# Editing a nanobody against a phage tail terminator protein

A tyrosine sits in a short strand of the target, a Clostridium phage tail terminator family protein, with a helix and a polar loop nearby. The binder is a nanobody addressing this site. All structures and binding outcomes here come from computer modelling, not measurement.

Target sequence: MLMDIINSISTLIAKKSEATIYIQNIGEGFDRPSFFISNINNGTDDLNRAVINNNIFIQIVYFAPWDNYENVDAENQYNTYDILMSIFKKGYFKVGDRAVKIAQLTGGPRGAEIYLTLNLNITEQKQDDVIESPMANEVLLNLKGGLSDGIA

Starting nanobody: QVQLQESGGGLVQAGGSLRLSCAVSGSISSIYATGWYRQAPGKQREFVASIKSDGIINYRDSVKGRFTISRDNAKNTVYLQMNSLKPEDTAVYYCNAEELINKEYKIIYGYWGQGTQVTVSS

In silico complex, binder last:
């Protein structure tokens, strides 16, 4: 699920920008312009990650190209910010056949970069702990993305 | 799944040399870059050296002229030759590899090794 989310974010950005996209790791000799997309481990020791309603935090960092004087190209930086808002400000995006809700979008241009944090709300499906119910096949017949998803 | 295994760490006197190796194994479609990072106790992990698939090499300024990164593509192994070692080079050294996982969009995924300890005594 996490990699599907990151891949969907990466693809959405890649359709609107030709910048290199780095996932989970970026070296000091990284390309410019580029994005760095990582899962933040819900901060250090965020106890809320133990709740049923799992939240996934994705950080997106943009590194703008240099201008002719080796300063950050501010026009490119703000154009890229507009692109990112066009993708995420509506509050959701698709991952496969599901819509993932953006519970919170924070950040913006800062210094030579753009820092965005997406708080994604992933409602975990409750699994019935009934031992080997013959009705388990009926639950599986509730097809992916069916209207019965979300029963707590 | 990609695996990185560092070796070659140890204890050495100041002014001495060590050669670190990192073997890259597993299912990897295309290497974009490989490199080395280090982390001293109580400090953040910092870049040391990298080598891209096109041959471009980058070094942290404090190691330029003392450290040399190289790669053996036949063995999928990256090396860090560390000469003129100083006590401030003492750290856990981590291998890093970048996989080009989507060529159409230039999407790159990074992997980390478990680290190897380098200790430089005065």
């Amino acid at each position: 699920m996490l990699m599907d989310i990151i891949n969907s974010i990466s693809t959405l950005i890649a359709k609107k920008s030709e910048a290199t996209i780095y996932i989970q790791n970026i070296g000091e000799g990284f390309d410019r312009p580029s994005f760095f997309i990582s899962n933040i481990n819900n901060g250090t020791d965020d106890l809320n990650r133990a709740v049923i309603n799992n939240n996934i935090f994705i950080q997106i960092v943009y590194f703008a190209p240099w201008d002719n004087y080796e300063n950050v190209d501010a026009e490119n930086q703000y154009n890229t910010y507009d692109i990112l808002m066009s993708i995420f400000k509506k509050g959701y995006f698709k991952v496969g056949d599901r819509a993932v809700k953006i519970a919170q979008l924070t950040g913006g241009p800062r210094g030579a970069e753009i820092y965005l944090t997406l708080n994604l709300n992933i409602t975990e499906q409750k699994q019935d702990d009934v031992i080997e119910s013959p009705m388990a096949n009926e639950v599986l017949l509730n097809l992916k993305g069916g209207l019965s998803d979300g029963i707590a | 799944q990609v695996q990185l295994q560092e070796s070659g760490g140890g204890l050495v006197q100041a002014g001495g040399s060590l050669r670190l190796s990192c073997a890259v194994s597993g299912s990897i479609s295309s290497i974009y870059a490989t490199g080395w990072y280090r982390q001293a106790p109580g400090k953040q992990r910092e870049f040391v050296a990298s080598i891209k698939s096109d041959g471009i090499i980058n070094y942290r300024d404090s190691v330029k002229g003392r450290f040399t990164i190289s790669r053996d593509n036949a063995k999928n192994t990256v090396y860090l030759q560390m000469n003129s070692l100083k006590p401030e080079d003492t750290a856990v050294y981590y291998c890093n590899a970048e996989e080009l996982i989507n060529k159409e969009y230039k999407i790159i995924y990074g992997y980390w090794g478990q680290g190897t300890q380098v200790t430089v005594s005065s």

Numbering runs sequentially along each chain, without an antibody scheme. Edited residues always belong to the binder, and their contact partners to the target. Each design is compared with the baseline, the best design so far, initially the starting nanobody.

## Ile107→Leu/Tyr109→Asn

In CDR3, Ile107 rests on target Ser10, Ile21 and Ile23, and Tyr109 on Met3, Ile23 and Gln24. What follows from substituting leucine and asparagine?

The modelled interface deteriorates sharply, leaving no reliable pose. Nonpolar contact may be lost, but neither edit is isolated.

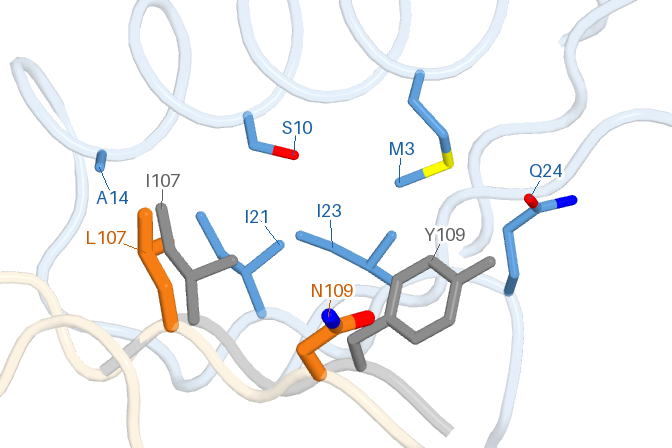
Ile107→Leu/Tyr109→Asn near target Met3, Ile21 and Ile23, with old side chains gray, new ones orange and target residues blue. In every panel, a dashed line is a polar contact in that particular model; the text goes by what most predictions agree on, which may be fewer bonds.

## Asn58→Lys/Lys106→Leu

CDR2's Asn58 grazes target Gly29. CDR3's Lys106 lies against Thr20, bonds to Ile21's backbone and forms a salt bridge with Asp31. How does relocating the positive charge fare?

The modelled interface deteriorates and the pose shifts. Lys58 still only grazes Gly29. Leu106 keeps the other contacts but loses the salt bridge, a plausible cost.

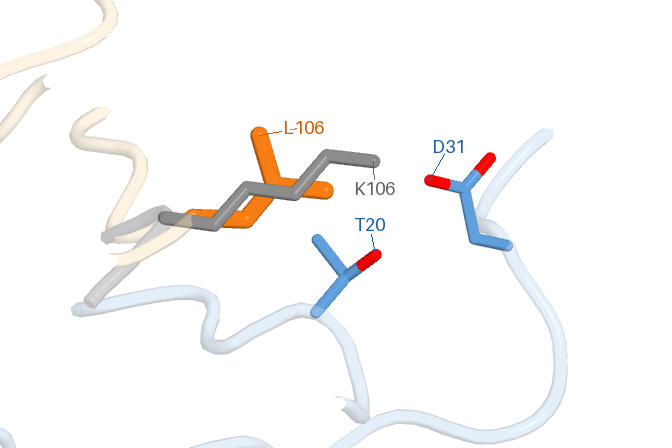
Lys106→Leu near target Thr20 and Asp31, with the old binder overlaid on the new pose.

## Tyr32→Val/Tyr109→Gly

CDR1's Tyr32 hydrogen-bonds to target Asp31, while Tyr109 covers Met3, Ile23 and Gln24. What if both rings go?

The modelled interface holds roughly level, so the baseline stays. Val32 has no steady contact, and Gly109 merely brushes Ile23. The pose shifts, breaking Lys106's salt bridge and Gly110's backbone bond to Ile23. The contacts do not explain this tolerance.

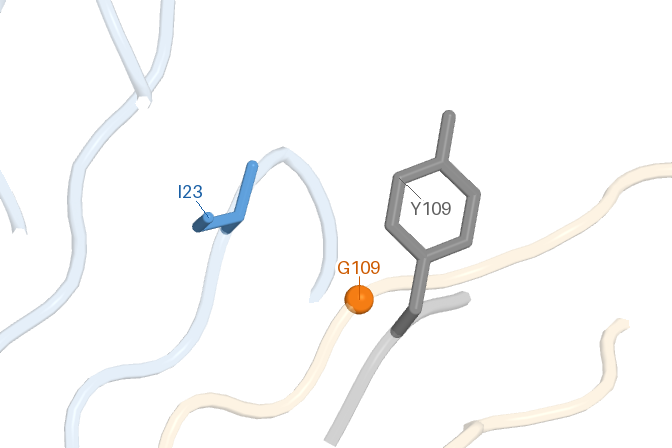
Tyr109→Gly near target Ile23, with the old binder overlaid on the new pose.

## Glu98→Phe/Ile101→Asn

In CDR3, Glu98 hydrogen-bonds to target Asn25, and Ile101 skims Asn7 and Ile23. What do phenylalanine and asparagine bring?

The modelled interface deteriorates, with no trustworthy pose. The ring may fit poorly, though either edit could be responsible.

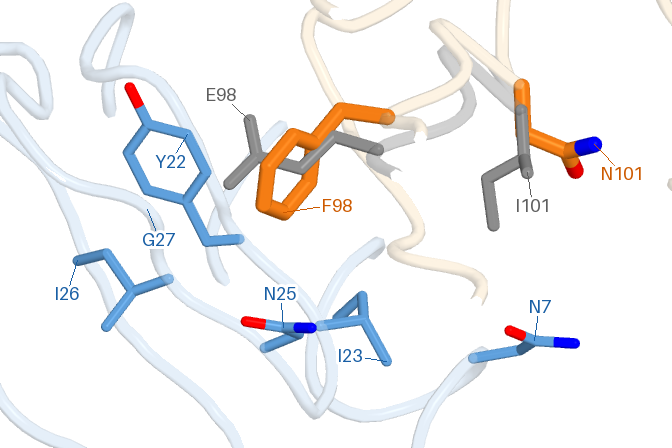
Glu98→Phe/Ile101→Asn near target Asn7, Ile23 and Asn25.

## Lys106→Asn/Gly110→Ala

Lys106 contacts target Thr20, Ile21 and Asp31, and CDR3's Gly110 bonds backbone to backbone with Ile23. How do asparagine and alanine compare?

A steep deterioration of the modelled interface follows, and the pose is uncertain. Losing either the charge or glycine's backbone freedom could contribute.

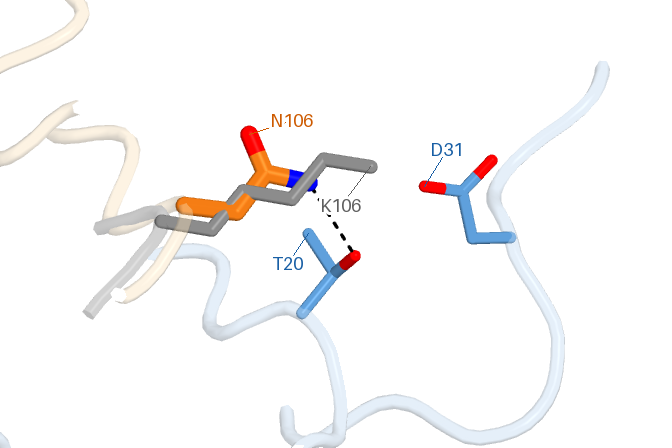
Lys106→Asn near target Thr20 and Asp31.

## Tyr105→Asn/Tyr109→Val

CDR3's Tyr105 leans on Ala14 in the target's helix, and Tyr109 on Met3, Ile23 and Gln24. What happens with smaller side chains?

The modelled interface deteriorates, and no dependable pose emerges. Since an earlier design tolerates losing Tyr109, suspicion falls tentatively on position 105.

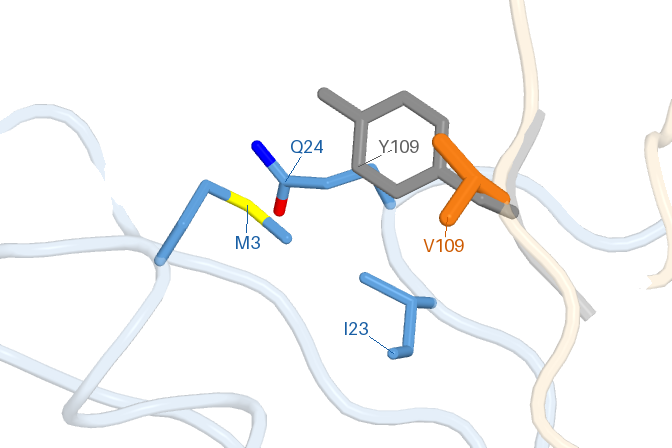
Tyr109→Val near target Met3, Ile23 and Gln24, overlaid on the earlier design's pose.

## Glu98→His

Glu98 hydrogen-bonds to target Asn25. How does histidine do in its place?

This edit alone makes the modelled interface deteriorate, leaving the pose unresolved. Like phenylalanine, histidine may be too rigid a ring for this spot.

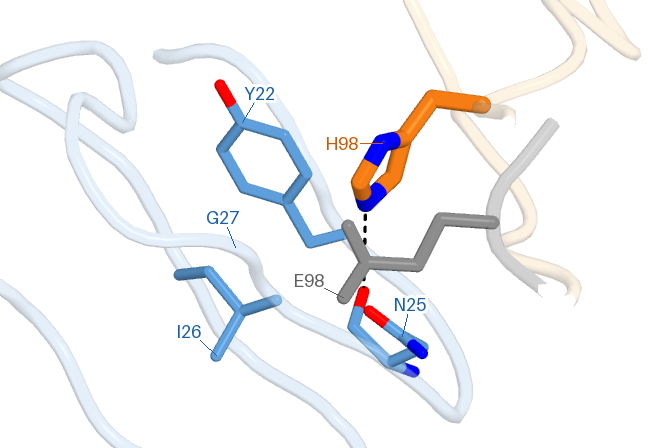
Glu98→His near target Tyr22, Asn25 and Ile26.

## Glu98→Leu/Ile108→Leu

Glu98 bonds to target Asn25. CDR3's Ile108 lies on Thr20 and Tyr22, its backbone paired with Ile21 and Ile23. What do two leucines do?

The modelled interface improves greatly, and this design becomes the baseline. Leu98 trades the hydrogen bond for packing against Tyr22, while Leu108 keeps its predecessor's contacts. Nonpolar cover for the target's tyrosine is a likely benefit, though the credit cannot be divided.

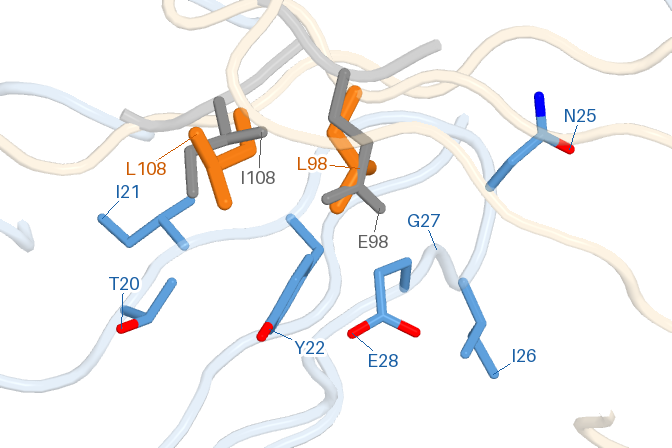
Glu98→Leu/Ile108→Leu near target Thr20, Tyr22 and Asn25.

## Ser50→His

CDR2's Ser50 has no lasting contact with the target. What does a larger side chain change?

The modelled interface improves, and His50 joins the baseline. It only brushes target Gly29, too little to explain the gain.

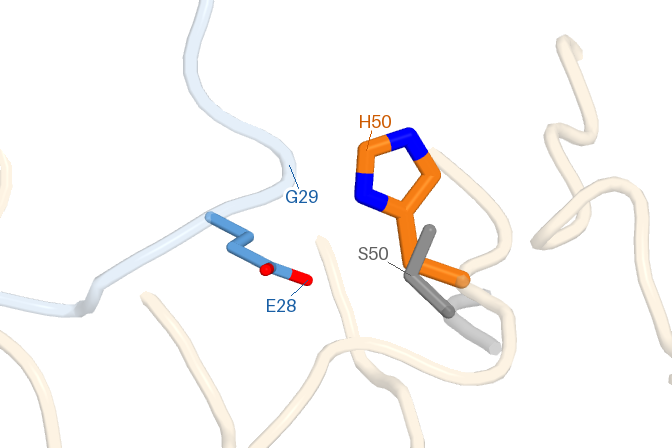
Ser50→His near target Glu28 and Gly29.

## Lys52→Arg/Leu98→Ile

CDR2's Lys52 forms a salt bridge with target Asp31, and Leu98 now meets Tyr22 and Ile26. How do their close chemical relatives perform?

The modelled interface deteriorates. Arg52 finds no steady partner, Ile98 moves onto Asn25, and Tyr32 releases Asp31. New contacts from binder Arg45, Asn96 and Gly110 apparently fail to compensate, suggesting that shape matters alongside chemistry.

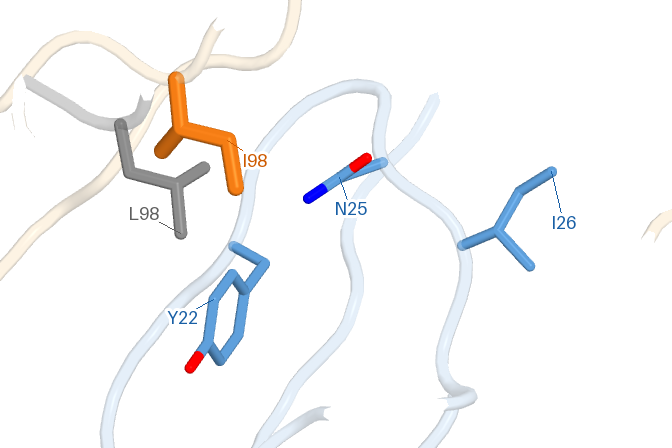
Leu98→Ile near target Tyr22, Asn25 and Ile26.

## Tyr109→His/Gly110→Met

Here Tyr109 rests on target Met3, and Gly110 grazes Ile23 and Gln24. What comes of histidine and methionine?

The modelled interface deteriorates badly. His109 only skims Met3 and Ile23, while Met110 lies against Gln24 and Ile26. A long side chain may crowd this spot, though the edits are confounded.

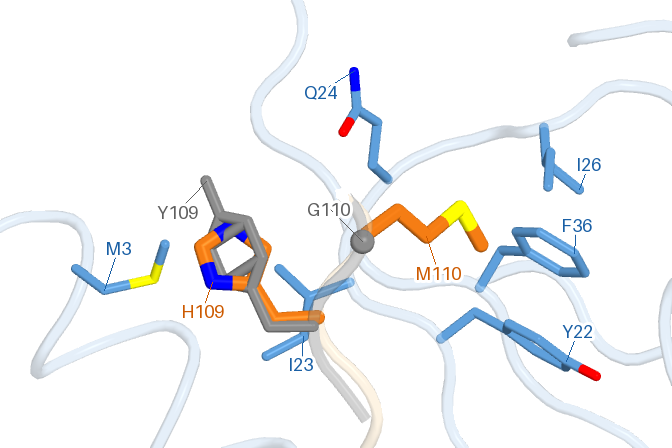
Tyr109→His/Gly110→Met near target Met3, Gln24 and Ile26, with the old binder overlaid on the new pose.

## Gly110→Arg

Gly110 lightly touches target Ile23 and Gln24. What does arginine do here?

Again the modelled interface deteriorates severely. Arg110 contacts and hydrogen-bonds to Asn25, while Tyr32 loses its bond to Asp31. Accommodating the long, charged chain probably costs more than its new bond returns.

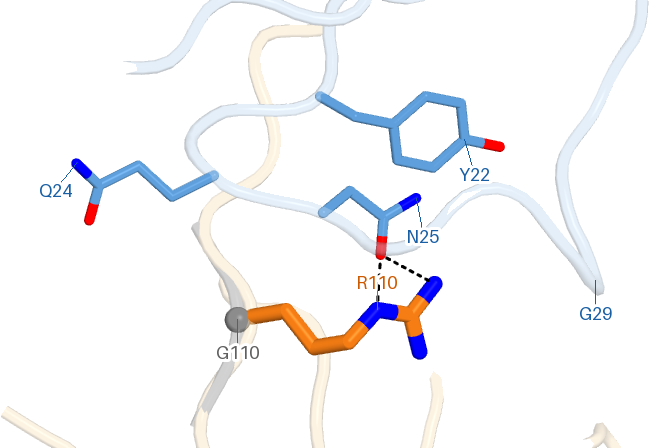
Gly110→Arg near target Gln24 and Asn25.

## Leu98→Asn/Tyr105→Phe

Leu98 sits against target Tyr22 and Ile26, and Tyr105 against Ala14 and Lys15. What if the first turns polar and the second sheds its hydroxyl?

The result is a large deterioration of the modelled interface. Phe105 keeps its contacts, but Asn98 bonds to Asn25 instead. The pose shifts: binder Asn96 and Gly110 gain bonds, while framework Tyr37 and Phe47 lose their hold on the target's Glu28–Gly29 loop. Lost nonpolar packing at 98 is the likelier cause.

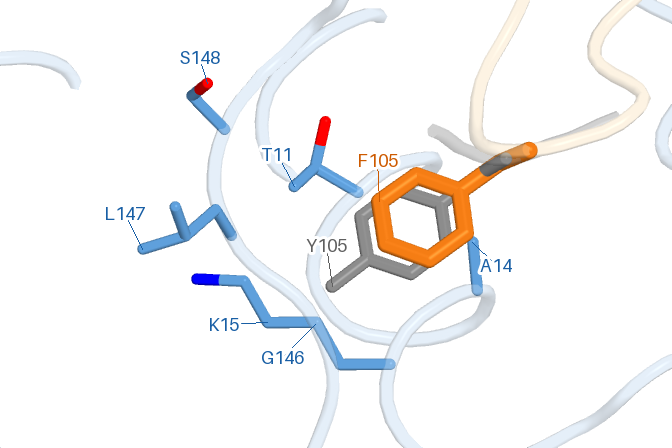
Tyr105→Phe near target Thr11, Ala14 and Lys15.

## Gly110→Pro

Gly110 makes only glancing contact with target Ile23 and Gln24. How does proline fare?

The modelled interface improves, making this the baseline. Pro110 nestles against Gln24 and Ile26. Methionine reaches the same residues, so proline's advantage probably lies in compactness and a constrained backbone, which alanine does not impose.

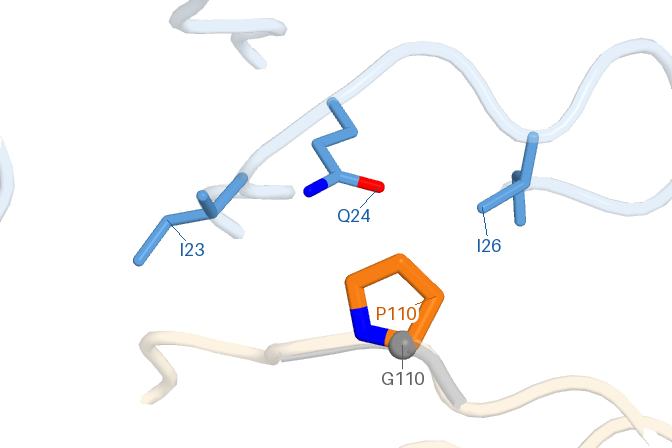
Gly110→Pro near target Ile23, Gln24 and Ile26.

## Ile107→Leu

Ile107 sits between the target's helix and strand, touching Ser10, Ile21 and Ile23. What does its isomer do alone?

The modelled interface deteriorates, although Leu107 touches the same residues. Isoleucine's branching near the backbone may better suit this strand-like stretch.

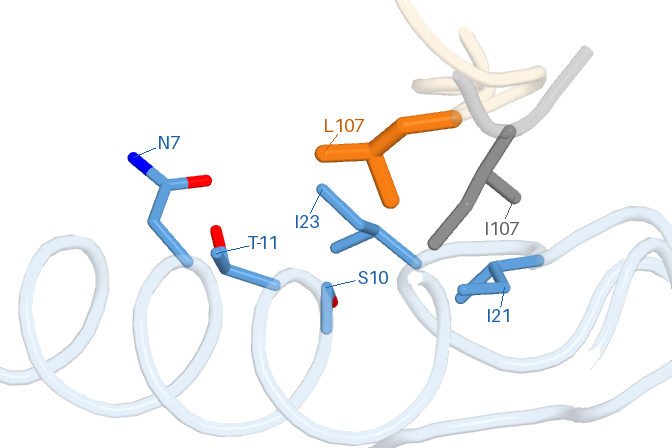
Ile107→Leu near target Ser10, Ile21 and Ile23.

## Leu98→Met

In this baseline, Leu98 rests on target Ile26. How does methionine compare?

The modelled interface is essentially unchanged, and leucine stays. Met98 also meets Ile26, presumably being similarly nonpolar and adaptable. Framework Gln44 and Arg45 gain contacts, while Tyr32, Tyr37 and Phe47 lose some.

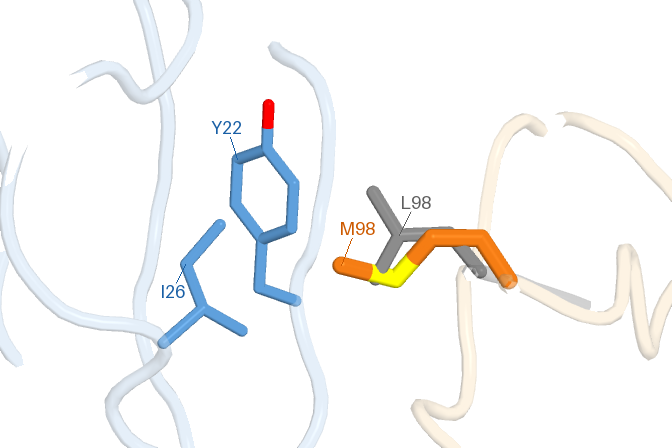
Leu98→Met near target Tyr22 and Ile26.

## Tyr105→Gln

Tyr105 now spans Thr11, Ala14 and Lys15 on the target's helix. What happens with glutamine?

The modelled interface deteriorates. Gln105 retains only Ala14, suggesting that a flat ring covers the helix better.

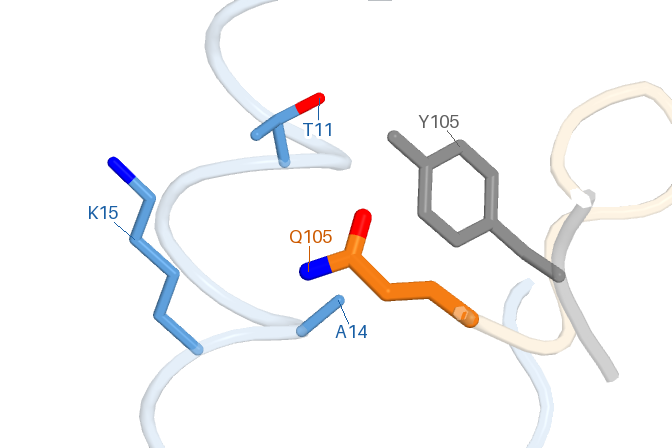
Tyr105→Gln near target Thr11, Ala14 and Lys15.

## Tyr105→His

Tyr105 covers target Thr11, Ala14 and Lys15. What about a smaller, polar ring?

The modelled interface neither improves nor deteriorates appreciably, so tyrosine stays. His105 rests on Ala14 and hydrogen-bonds to its backbone, perhaps offsetting the reduced coverage.

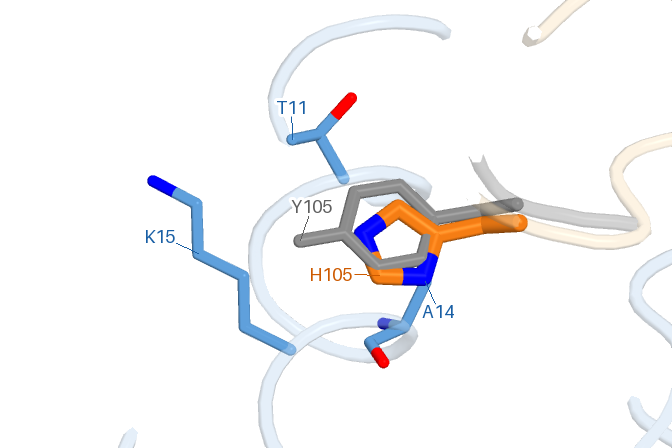
Tyr105→His near target Thr11, Ala14 and Lys15.

## The resulting design

The best design carries Ser50→His/Glu98→Leu/Ile108→Leu/Gly110→Pro. Its modelled interface is confidently predicted and greatly improved over the start.

Final nanobody: QVQLQESGGGLVQAGGSLRLSCAVSGSISSIYATGWYRQAPGKQREFVAHIKSDGIINYRDSVKGRFTISRDNAKNTVYLQMNSLKPEDTAVYYCNALELINKEYKILYPYWGQGTQVTVSS

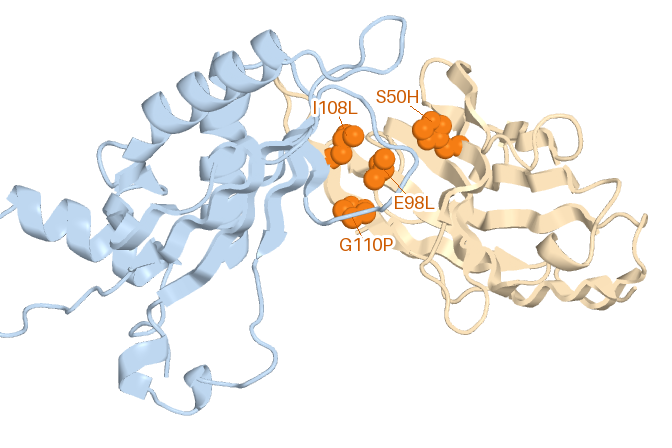
The final complex, with target pale blue, binder pale orange and side chains that differ from the start as orange spheres.

## What this target wants

The predictions favor a CDR3 that pairs backbones with target Ile21 and Ile23 through binder positions 106 and 108. Around that pairing, they favor isoleucine at 107, leucine at 108 (tested only alongside Leu98), leucine or methionine at 98 near target Tyr22 and Ile26, proline at 110, and tyrosine or histidine at 105 against the helix. Tyr109 contacts target Met3 and Ile23, but is not shown to be essential.

At the target's acidic loop, binder Tyr32 and Lys52 meet Asp31, while framework Tyr37, Phe47 and Arg60 hold Glu28. Histidine is favored at 50, and paired edits tentatively support keeping the lysines at 52 and 106.

The predictions discourage rings or polar residues at 98, long side chains at 110, leucine at 107 and flexible amides at 105. A new hydrogen bond to target Asn25 is not, by itself, a sign of a better design.